Researcher: The binder covers a groove between a strand and a helix on the PDZ domain of Macaca mulatta pro-interleukin-16, along with the loops around it.

The target sequence is: HVTILHKEEGAGLGFSLAGGADLENKVITVHKVFPNGLASQEGTIQKGNEVLSINGKSLKGTTHNDALAILRQAREPRQAVIVTRK

The starting 94-residue minibinder is: GPVVEMEAEVDDDRAIEKVARRIRRALNRGRAVRLRVRNKKTGKIRTITITAKFEDEGKMATLSIVDENGKRLKVSFDASDEDIDELLESQLAQ

In silico complex, binder last:
């Protein structure tokens, strides 16, 4: 599933990531969708979804810190393209 | 590193929000929090240790939450005081 969030430059996406190749839960997943954040306003992204990519950068097999870096980079553009699956 | 010991009893959303803000303020000051909390609605008593790492001048946060059994939750997100509070509140409501 593909979600496109339109945002101001520097704005966060409104969800948190858990997991990573270096952790017990190897899969990068959405942990919390923050109320009144962009992801919540758009409505598609849900807690427990696997996050496959953000802005064309794959999260498959990444460590938690590498996934954090990808999430951090997604703050700058005026849109974020997030690919998820249940 | 410095650890703040906290004890709390939560019986409604307002109590949960107040405790979450206390935890966030300690984390913002670079202090770990060891919390013993009783949820009066569920009767559960939990001891959790919460640490935070902030990056990019505080714009990104990673929270590590460890229970008394050593089970760890590690989450990363775009940090704001509101989002930190929301995450902490969800943990306190369990």
């Amino acid at each position: 599933h593909v979600t496109i969030l339109h945002k101001e430059e520097g704005a966060g996406l409104g969800f948190s990531l858990a997991g990573g190749a270096d952790l017990e839960n190897k899969v990068i997943t959405v942990h919390k969708v923050f109320p009144n954040g962009l992801a919540s306003q758009e409505g598609t992204i849900q807690k427990g979804n696997e996050v496959l990519s953000i802005n064309g950068k794959s999260l498959k097999g990444t460590t938690h810190n590498d996934a954090l870096a990808i999430l951090r980079q997604a703050r700058e553009p005026r849109q974020a393209v997030i690919v998820t699956r249940k | 590193g410095p650890v703040v010991e906290m004890e709390a009893e939560v019986d409604d959303d307002r109590a949960i929000e107040k405790v979450a803000r206390r935890i966030r303020r300690a984390l913002n000051r670079g202090r770990a929090v060891r919390l013993r909390v009783r949820n009066k609605k569920t009767g559960k008593i939990r001891t959790i240790t919460i640490t935070a790492k902030f990056e990019d001048e505080g714009k990104m946060a990673t929270l590590s939450i460890v229970d008394e059994n050593g089970k760890r939750l590690k989450v990363s997100f775009d940090a704001s005081d509101e989002d930190i509070d929301e995450l902490l509140e969800s943990q306190l409501a369990q």

Modeller: Every structure and binding outcome here comes from prediction, not measurement. The binder's fifth strand pairs with the target's backbone at Leu17. Target His64, Leu68, Leu71, Arg72 and Arg75 line one side, with Ala18, His31 and Phe34 on the other. Each variant is compared with the template, the best design so far.

Researcher: Binder Ser76 pairs with target Leu17, hydrogen-bonds to His64 and touches Leu68. What would you expect from Ser76Ala?

Modeller: Expect roughly unchanged binding, so serine stays. Alanine keeps the backbone pairing and touches both His64 and Leu68, suggesting that the hydroxyl's hydrogen bond adds little.

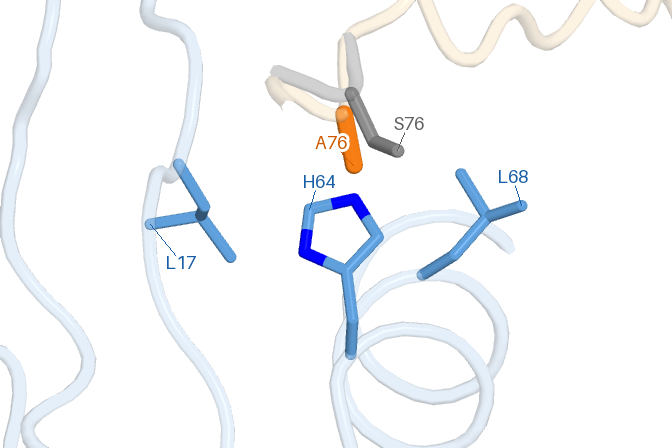
Ser76Ala is shown near target Leu17, His64 and Leu68, with the old side chain gray, the new one orange and target residues blue. These views use one predicted model apiece and draw its polar contacts as dashes; only those that persist from model to model count as bonds in the text.

Researcher: Binder Val75 rests against target Ala18 and His31. Does Val75Gln strengthen binding?

Modeller: No, predicted binding weakens sharply, and no reliable pose emerges. A long polar side chain probably suits this compact, nonpolar contact poorly.

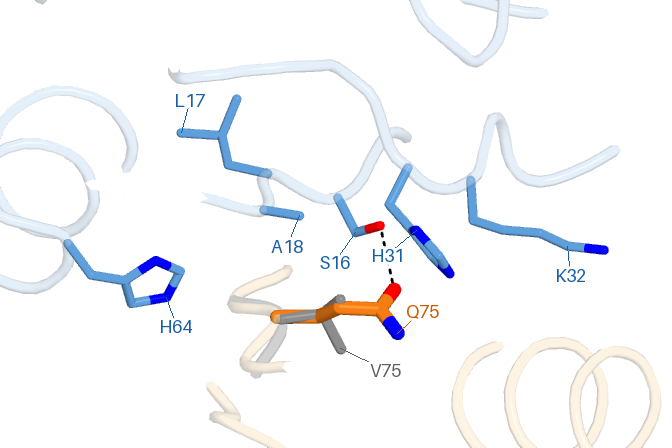
Val75Gln is shown near target Ala18 and His31.

Researcher: Estimate whether Ser76Tyr, at the serine facing target His64 and Leu68, improves, impairs or maintains binding.

Modeller: It likely impairs binding severely, as the prediction cannot place the binder confidently. An aromatic ring is probably too large to fit while the strands stay paired.

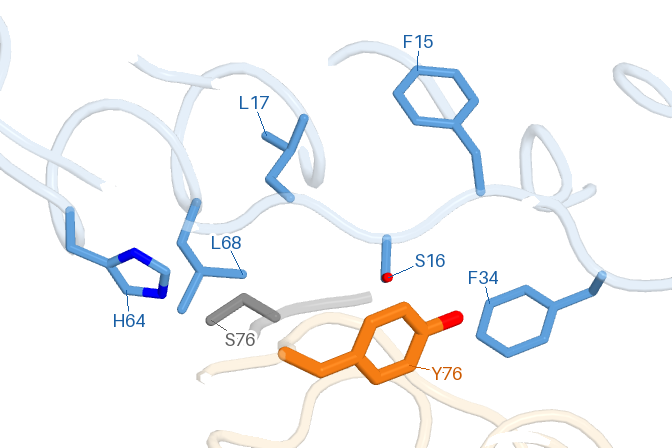
Ser76Tyr is laid onto the earlier design's pose, near target Leu17, His64 and Leu68.

Researcher: Binder Leu73, on the same strand, touches target His31. Is Leu73Glu a gain or a loss?

Modeller: Seemingly a loss in predicted binding. Glutamate finds no steady partner, while binder Met60 loses target Leu68 and binder Val75 loses target Ala18. Leucine's nonpolar contact may help seat the strand.

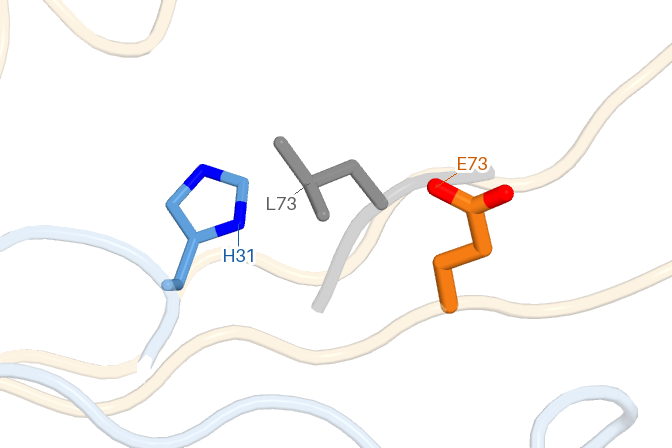
Leu73Glu is shown beside target His31.

Researcher: What would you expect from Ser76Thr, adding a methyl group beside target His64 and Leu68?

Modeller: Expect weaker binding. Threonine keeps all of serine's contacts, but binder Met60 loses target Leu68. Even a small branch may crowd this site.

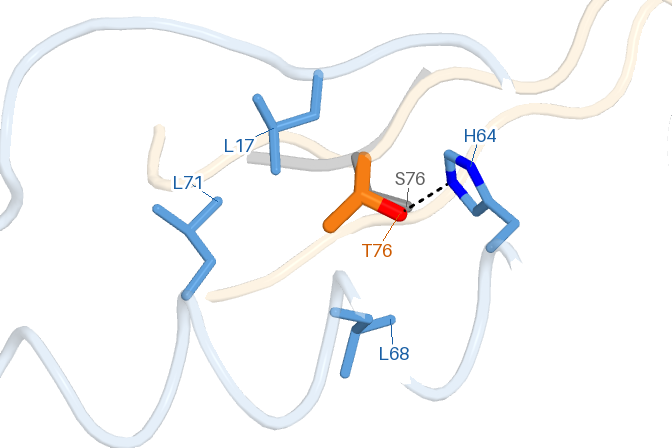
Ser76Thr is shown among target Leu17, His64, Leu68 and Leu71.

Researcher: Binder Lys59, on the fourth strand, lies against target Arg75. Does Lys59Thr bind more strongly than the template?

Modeller: No, modelled binding is far weaker, with no dependable pose. Lysine's long hydrocarbon stem may offer packing that threonine cannot, though this contact alone hardly explains so large a loss.

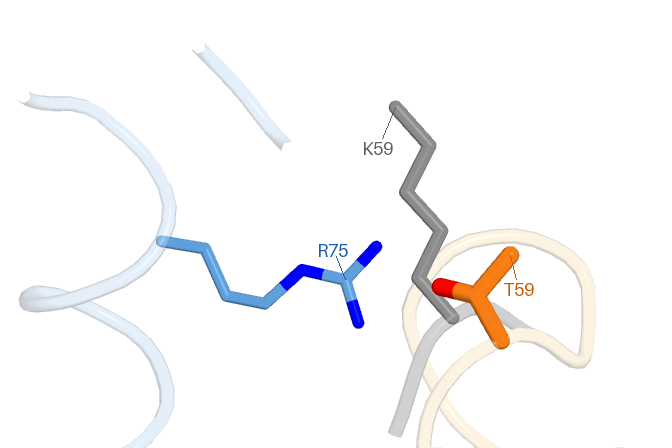
Lys59Thr is shown beside target Arg75.

Researcher: Estimate the effect of Leu73Tyr, replacing the leucine against target His31.

Modeller: It likely impairs binding greatly in the model. Tyrosine touches target Glu24 instead, as do binder Lys71 and Arg72, and binder Glu86 forms a salt bridge with target Lys32. Binder Asp56, Lys59 and Met60 all lose contacts on the target helix, suggesting that the ring shifts the binder into a poorer pose.

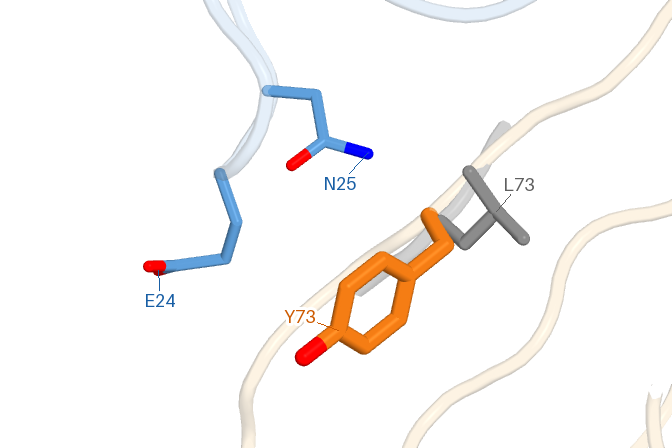
Leu73Tyr is shown near target Glu24 and Asn25, with the old binder laid onto the new pose.

Researcher: Binder Asp78, on the fifth strand, touches target Gly12, hydrogen-bonds to the Leu13 backbone and forms a salt bridge with Arg75. Is Asp78Asn a gain or a loss?

Modeller: A predicted gain, and this variant becomes the template. Asparagine keeps the packing and hydrogen bond without the salt bridge, and binder Glu55 also loses its bridge to target Arg72. A neutral amide may be easier to bury against the loop.

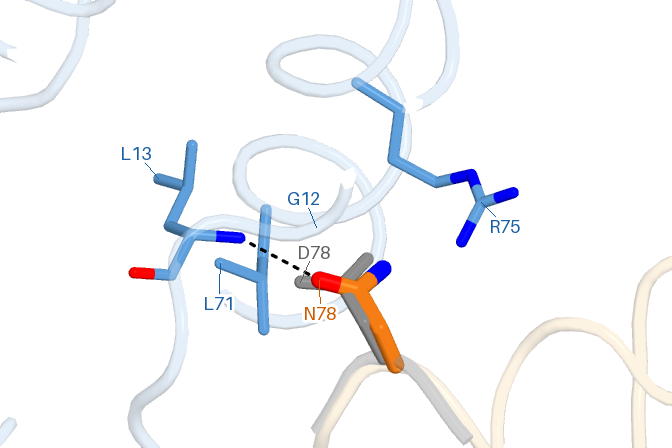
Asp78Asn is shown near target Gly12, Leu13 and Arg75.

Researcher: Binder Ile48, on the third strand, has no steady target contact. What would you expect from Ile48Val?

Modeller: Expect much the same binding, so isoleucine stays. Valine also sits away from the target. Salt bridges appear from binder Glu55 and Glu86 to target Arg72 and Lys32, respectively, without evident benefit.

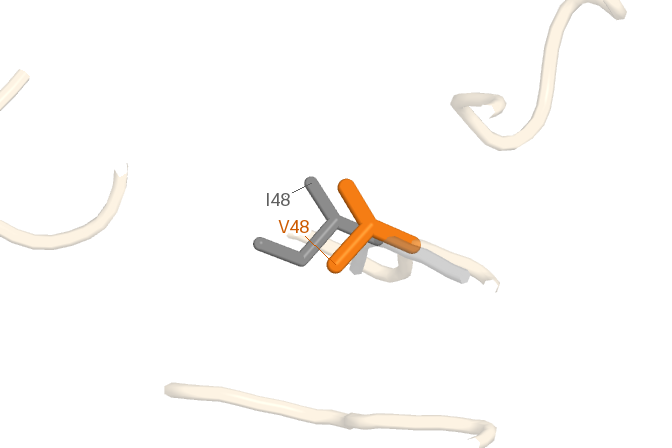
Ile48Val is shown with no target residue close enough to draw.

Researcher: Binder Asp83, on the second helix, touches target Phe34. Does Asp83Asn strengthen binding?

Modeller: Yes, stronger binding is predicted, and the mutation joins the template. The contact is unchanged, so any reason is an inference: the aromatic ring may prefer a neutral neighbour to a carboxylate.

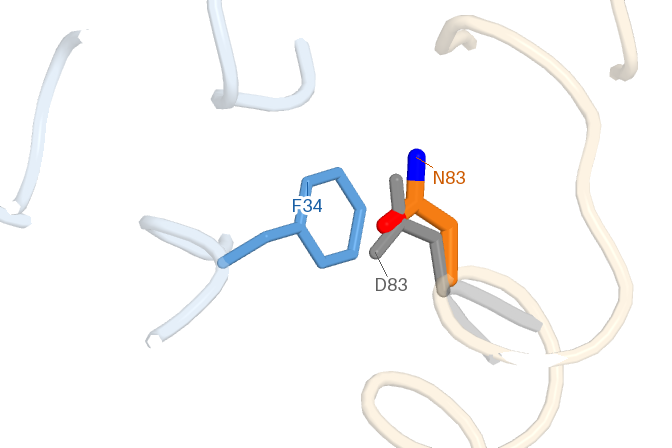
Asp83Asn is shown beside target Phe34.

Researcher: Estimate the effect of Glu55Asp, Lys74Met, Glu82Arg and Leu87Phe together. Binder Glu55 grazes target Leu68, and binder Lys74 lies against target Leu23 and His64. On the binder's second helix, Glu82 has no steady partner and Leu87 brushes target Ser16 and Phe34.

Modeller: Together they are predicted to impair binding. Asp55 grazes target Arg72, Met74 keeps lysine's partners, Arg82 reaches target Asn36, and Phe87 meets target His31 and Lys32. Binder Asn78 gains a hydrogen bond to target Arg75, while binder Asp56 loses target Arg72. No single mutation can be blamed.

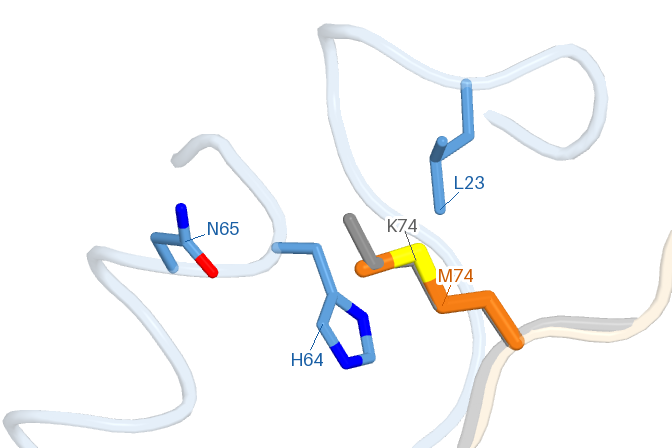
Lys74Met is shown near target Leu23, His64 and Asn65.

Researcher: Is Leu73Ser, shortening the side chain against target His31, a gain or a loss?

Modeller: Seemingly a loss in modelled binding. Serine makes no steady contact, binder Val75 loses target Ala18, and binder Gln91 loses a hydrogen bond to target His31. Alongside the glutamate and tyrosine variants, this suggests a need for a medium-sized nonpolar side chain.

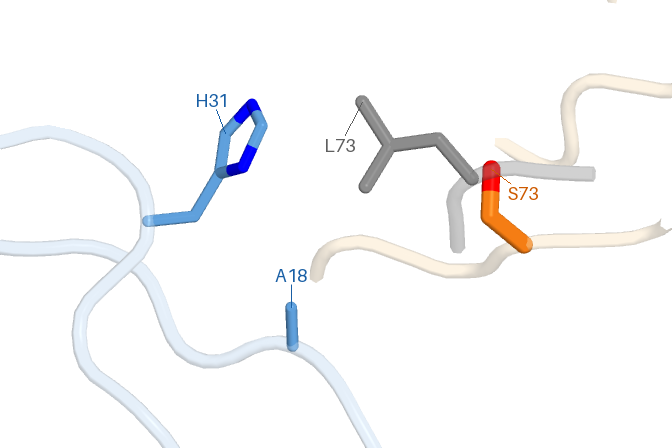
Leu73Ser is shown near target Ala18 and His31.

Researcher: What would you expect from Leu73His, Lys74Met, Phe77Val and Glu82His together? Binder Leu73 touches target His31, Lys74 touches target Leu23 and His64, Phe77 touches target Ser16 and Phe34, and Glu82 has no steady partner.

Modeller: Expect far weaker binding, with no trustworthy pose. Changing so much of the pairing strand may undermine its fit, but the individual effects cannot be separated.

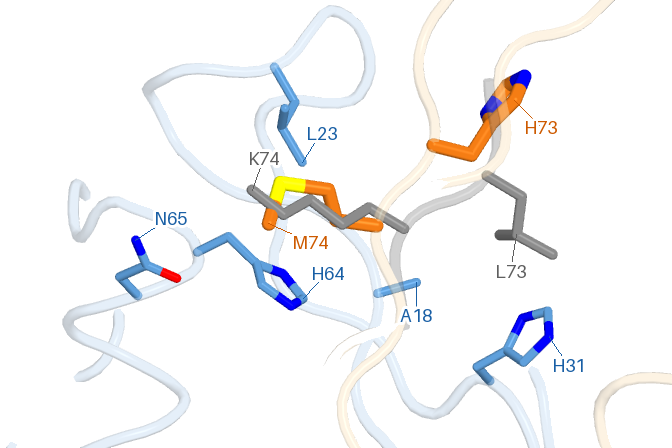
Lys74Met and Leu73His are shown near target Leu23, His31 and His64.

Researcher: Binder Leu87 only brushes target Ser16 and Phe34. Does Leu87Tyr strengthen binding?

Modeller: No, predicted binding weakens. Tyrosine contacts target His31 and Lys32 and hydrogen-bonds to the histidine. However, binder Gln91 loses its own bond there, and binder Ser76 loses packing against target His64. The ring may trade one hydrogen bond for another while disturbing the strand.

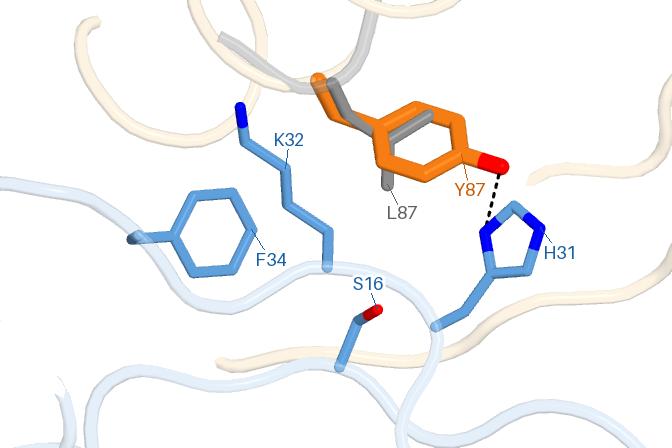
Leu87Tyr is shown among target Ser16, His31, Lys32 and Phe34.

Researcher: Estimate the effect of Val75Ile, enlarging the side chain against target Ala18 and His31.

Modeller: It likely maintains computed binding, so valine stays. Isoleucine keeps His31 but not Ala18, and binder Leu73 loses target His31. Unlike glutamine, it remains branched and nonpolar, which may explain the tolerance.

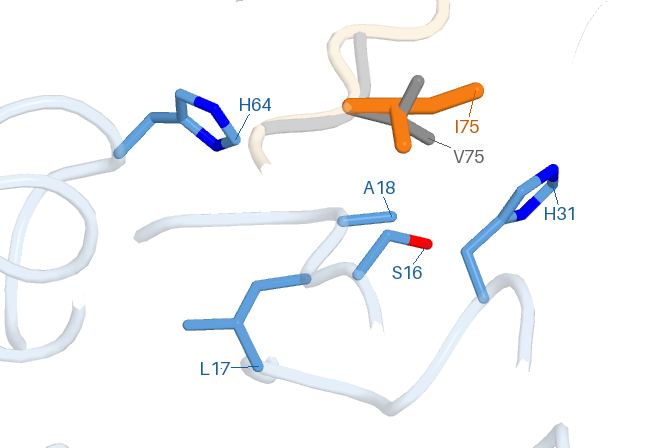
Val75Ile is shown near target Ala18 and His31.

Researcher: Binder Phe77 rests on target Ser16 and Phe34. Is Phe77Met a gain or a loss?

Modeller: Seemingly neither in the prediction, so phenylalanine stays. Methionine keeps both contacts, although binder Val75 loses target Ala18. Nonpolar bulk probably matters more here than aromaticity.

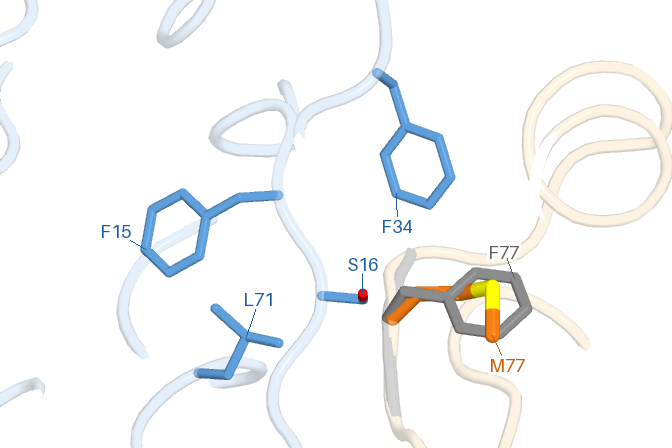
Phe77Met is shown near target Ser16 and Phe34.

Researcher: Binder Asn78 now touches target Gly12 and Arg75. What would you expect from Asn78Leu?

Modeller: Expect much weaker binding. Leucine keeps Arg75 but loses Gly12, and a restored bridge from binder Glu55 to target Arg72 does not compensate. The loop's backbone probably needs a polar partner, which both asparagine and aspartate offer.

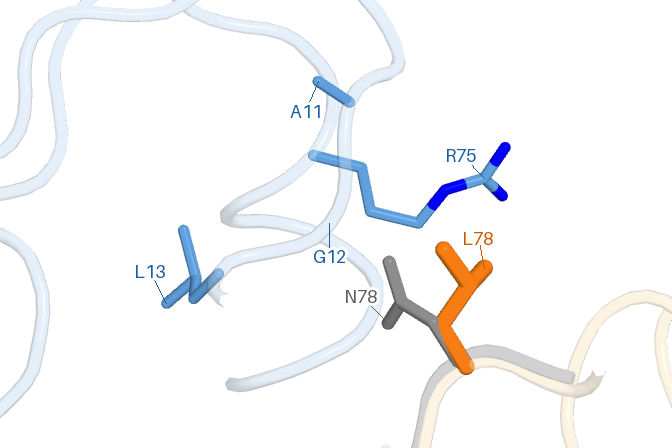
Asn78Leu is shown near target Gly12, Leu13 and Arg75.

Researcher: Does combining Ser76Ala, Asn78Asp, Glu86Arg and Gln91Thr strengthen binding? Binder Ser76 contacts target Leu17, His64 and Leu68, and Asn78 touches target Gly12 and Arg75. On the binder's second helix, Glu86 touches target Phe34 and Pro35, and Gln91 hydrogen-bonds to target His31.

Modeller: Yes, stronger binding is predicted, and this variant becomes the template. Ala76 keeps target Leu17 and Leu68, Asp78 restores the salt bridge to target Arg75, Arg86 keeps target Pro35, and Thr91 has no steady contact. Target Lys32 gains packing from binder Leu87 and a hydrogen bond from binder Ser90, while binder Lys59 and Val75 lose target Arg75 and Ala18, respectively. No mutation earns the credit alone: earlier, Ser76Ala is neutral and asparagine beats aspartate at position 78.

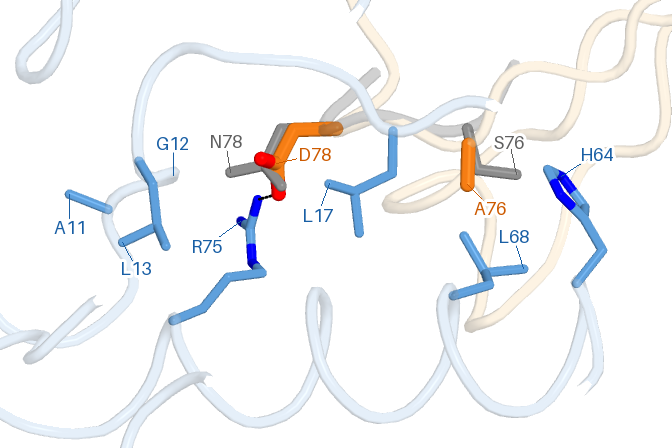
Ser76Ala and Asn78Asp are shown near target Gly12, Leu17, Leu68 and Arg75.

Researcher: Which design is best overall?

Modeller: This last variant, which has a confident modelled interface and is predicted to bind far better than the start. It carries Ser76Ala, Asp83Asn, Glu86Arg and Gln91Thr, with position 78 back to aspartate.

Its sequence is: GPVVEMEAEVDDDRAIEKVARRIRRALNRGRAVRLRVRNKKTGKIRTITITAKFEDEGKMATLSIVDENGKRLKVAFDASDENIDRLLESTLAQ

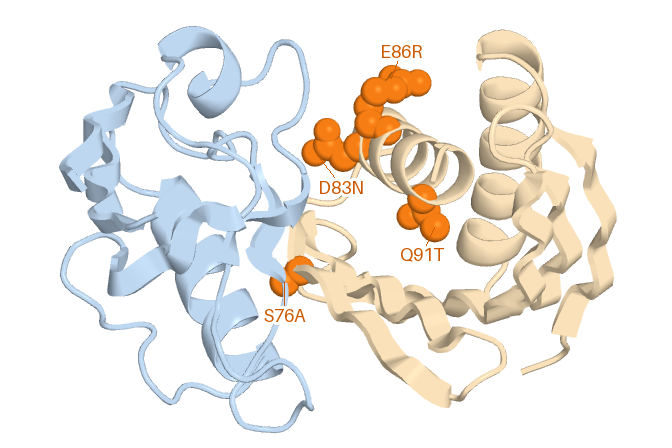
The final complex is shown with the target pale blue, the binder pale orange and side chains that differ from the start as orange spheres.

Researcher: What does this target want from a binder?

Modeller: The predictions favor a strand paired with target Leu17 and Gly19, supported by binder Met60 on the target helix and binder Lys74 against target Leu23 and His64. Along that binder strand, they favor leucine at 73, valine or isoleucine at 75, serine or alanine at 76, phenylalanine or methionine at 77, and asparagine or aspartate at 78. Beside target Phe34, binder position 83 does better with asparagine than aspartate.

They argue against polar or aromatic replacements at 73, glutamine at 75, added bulk at 76, leucine at 78, threonine at 59 and tyrosine at 87. A well-seated strand appears to matter more than extra salt bridges or hydrogen bonds around it.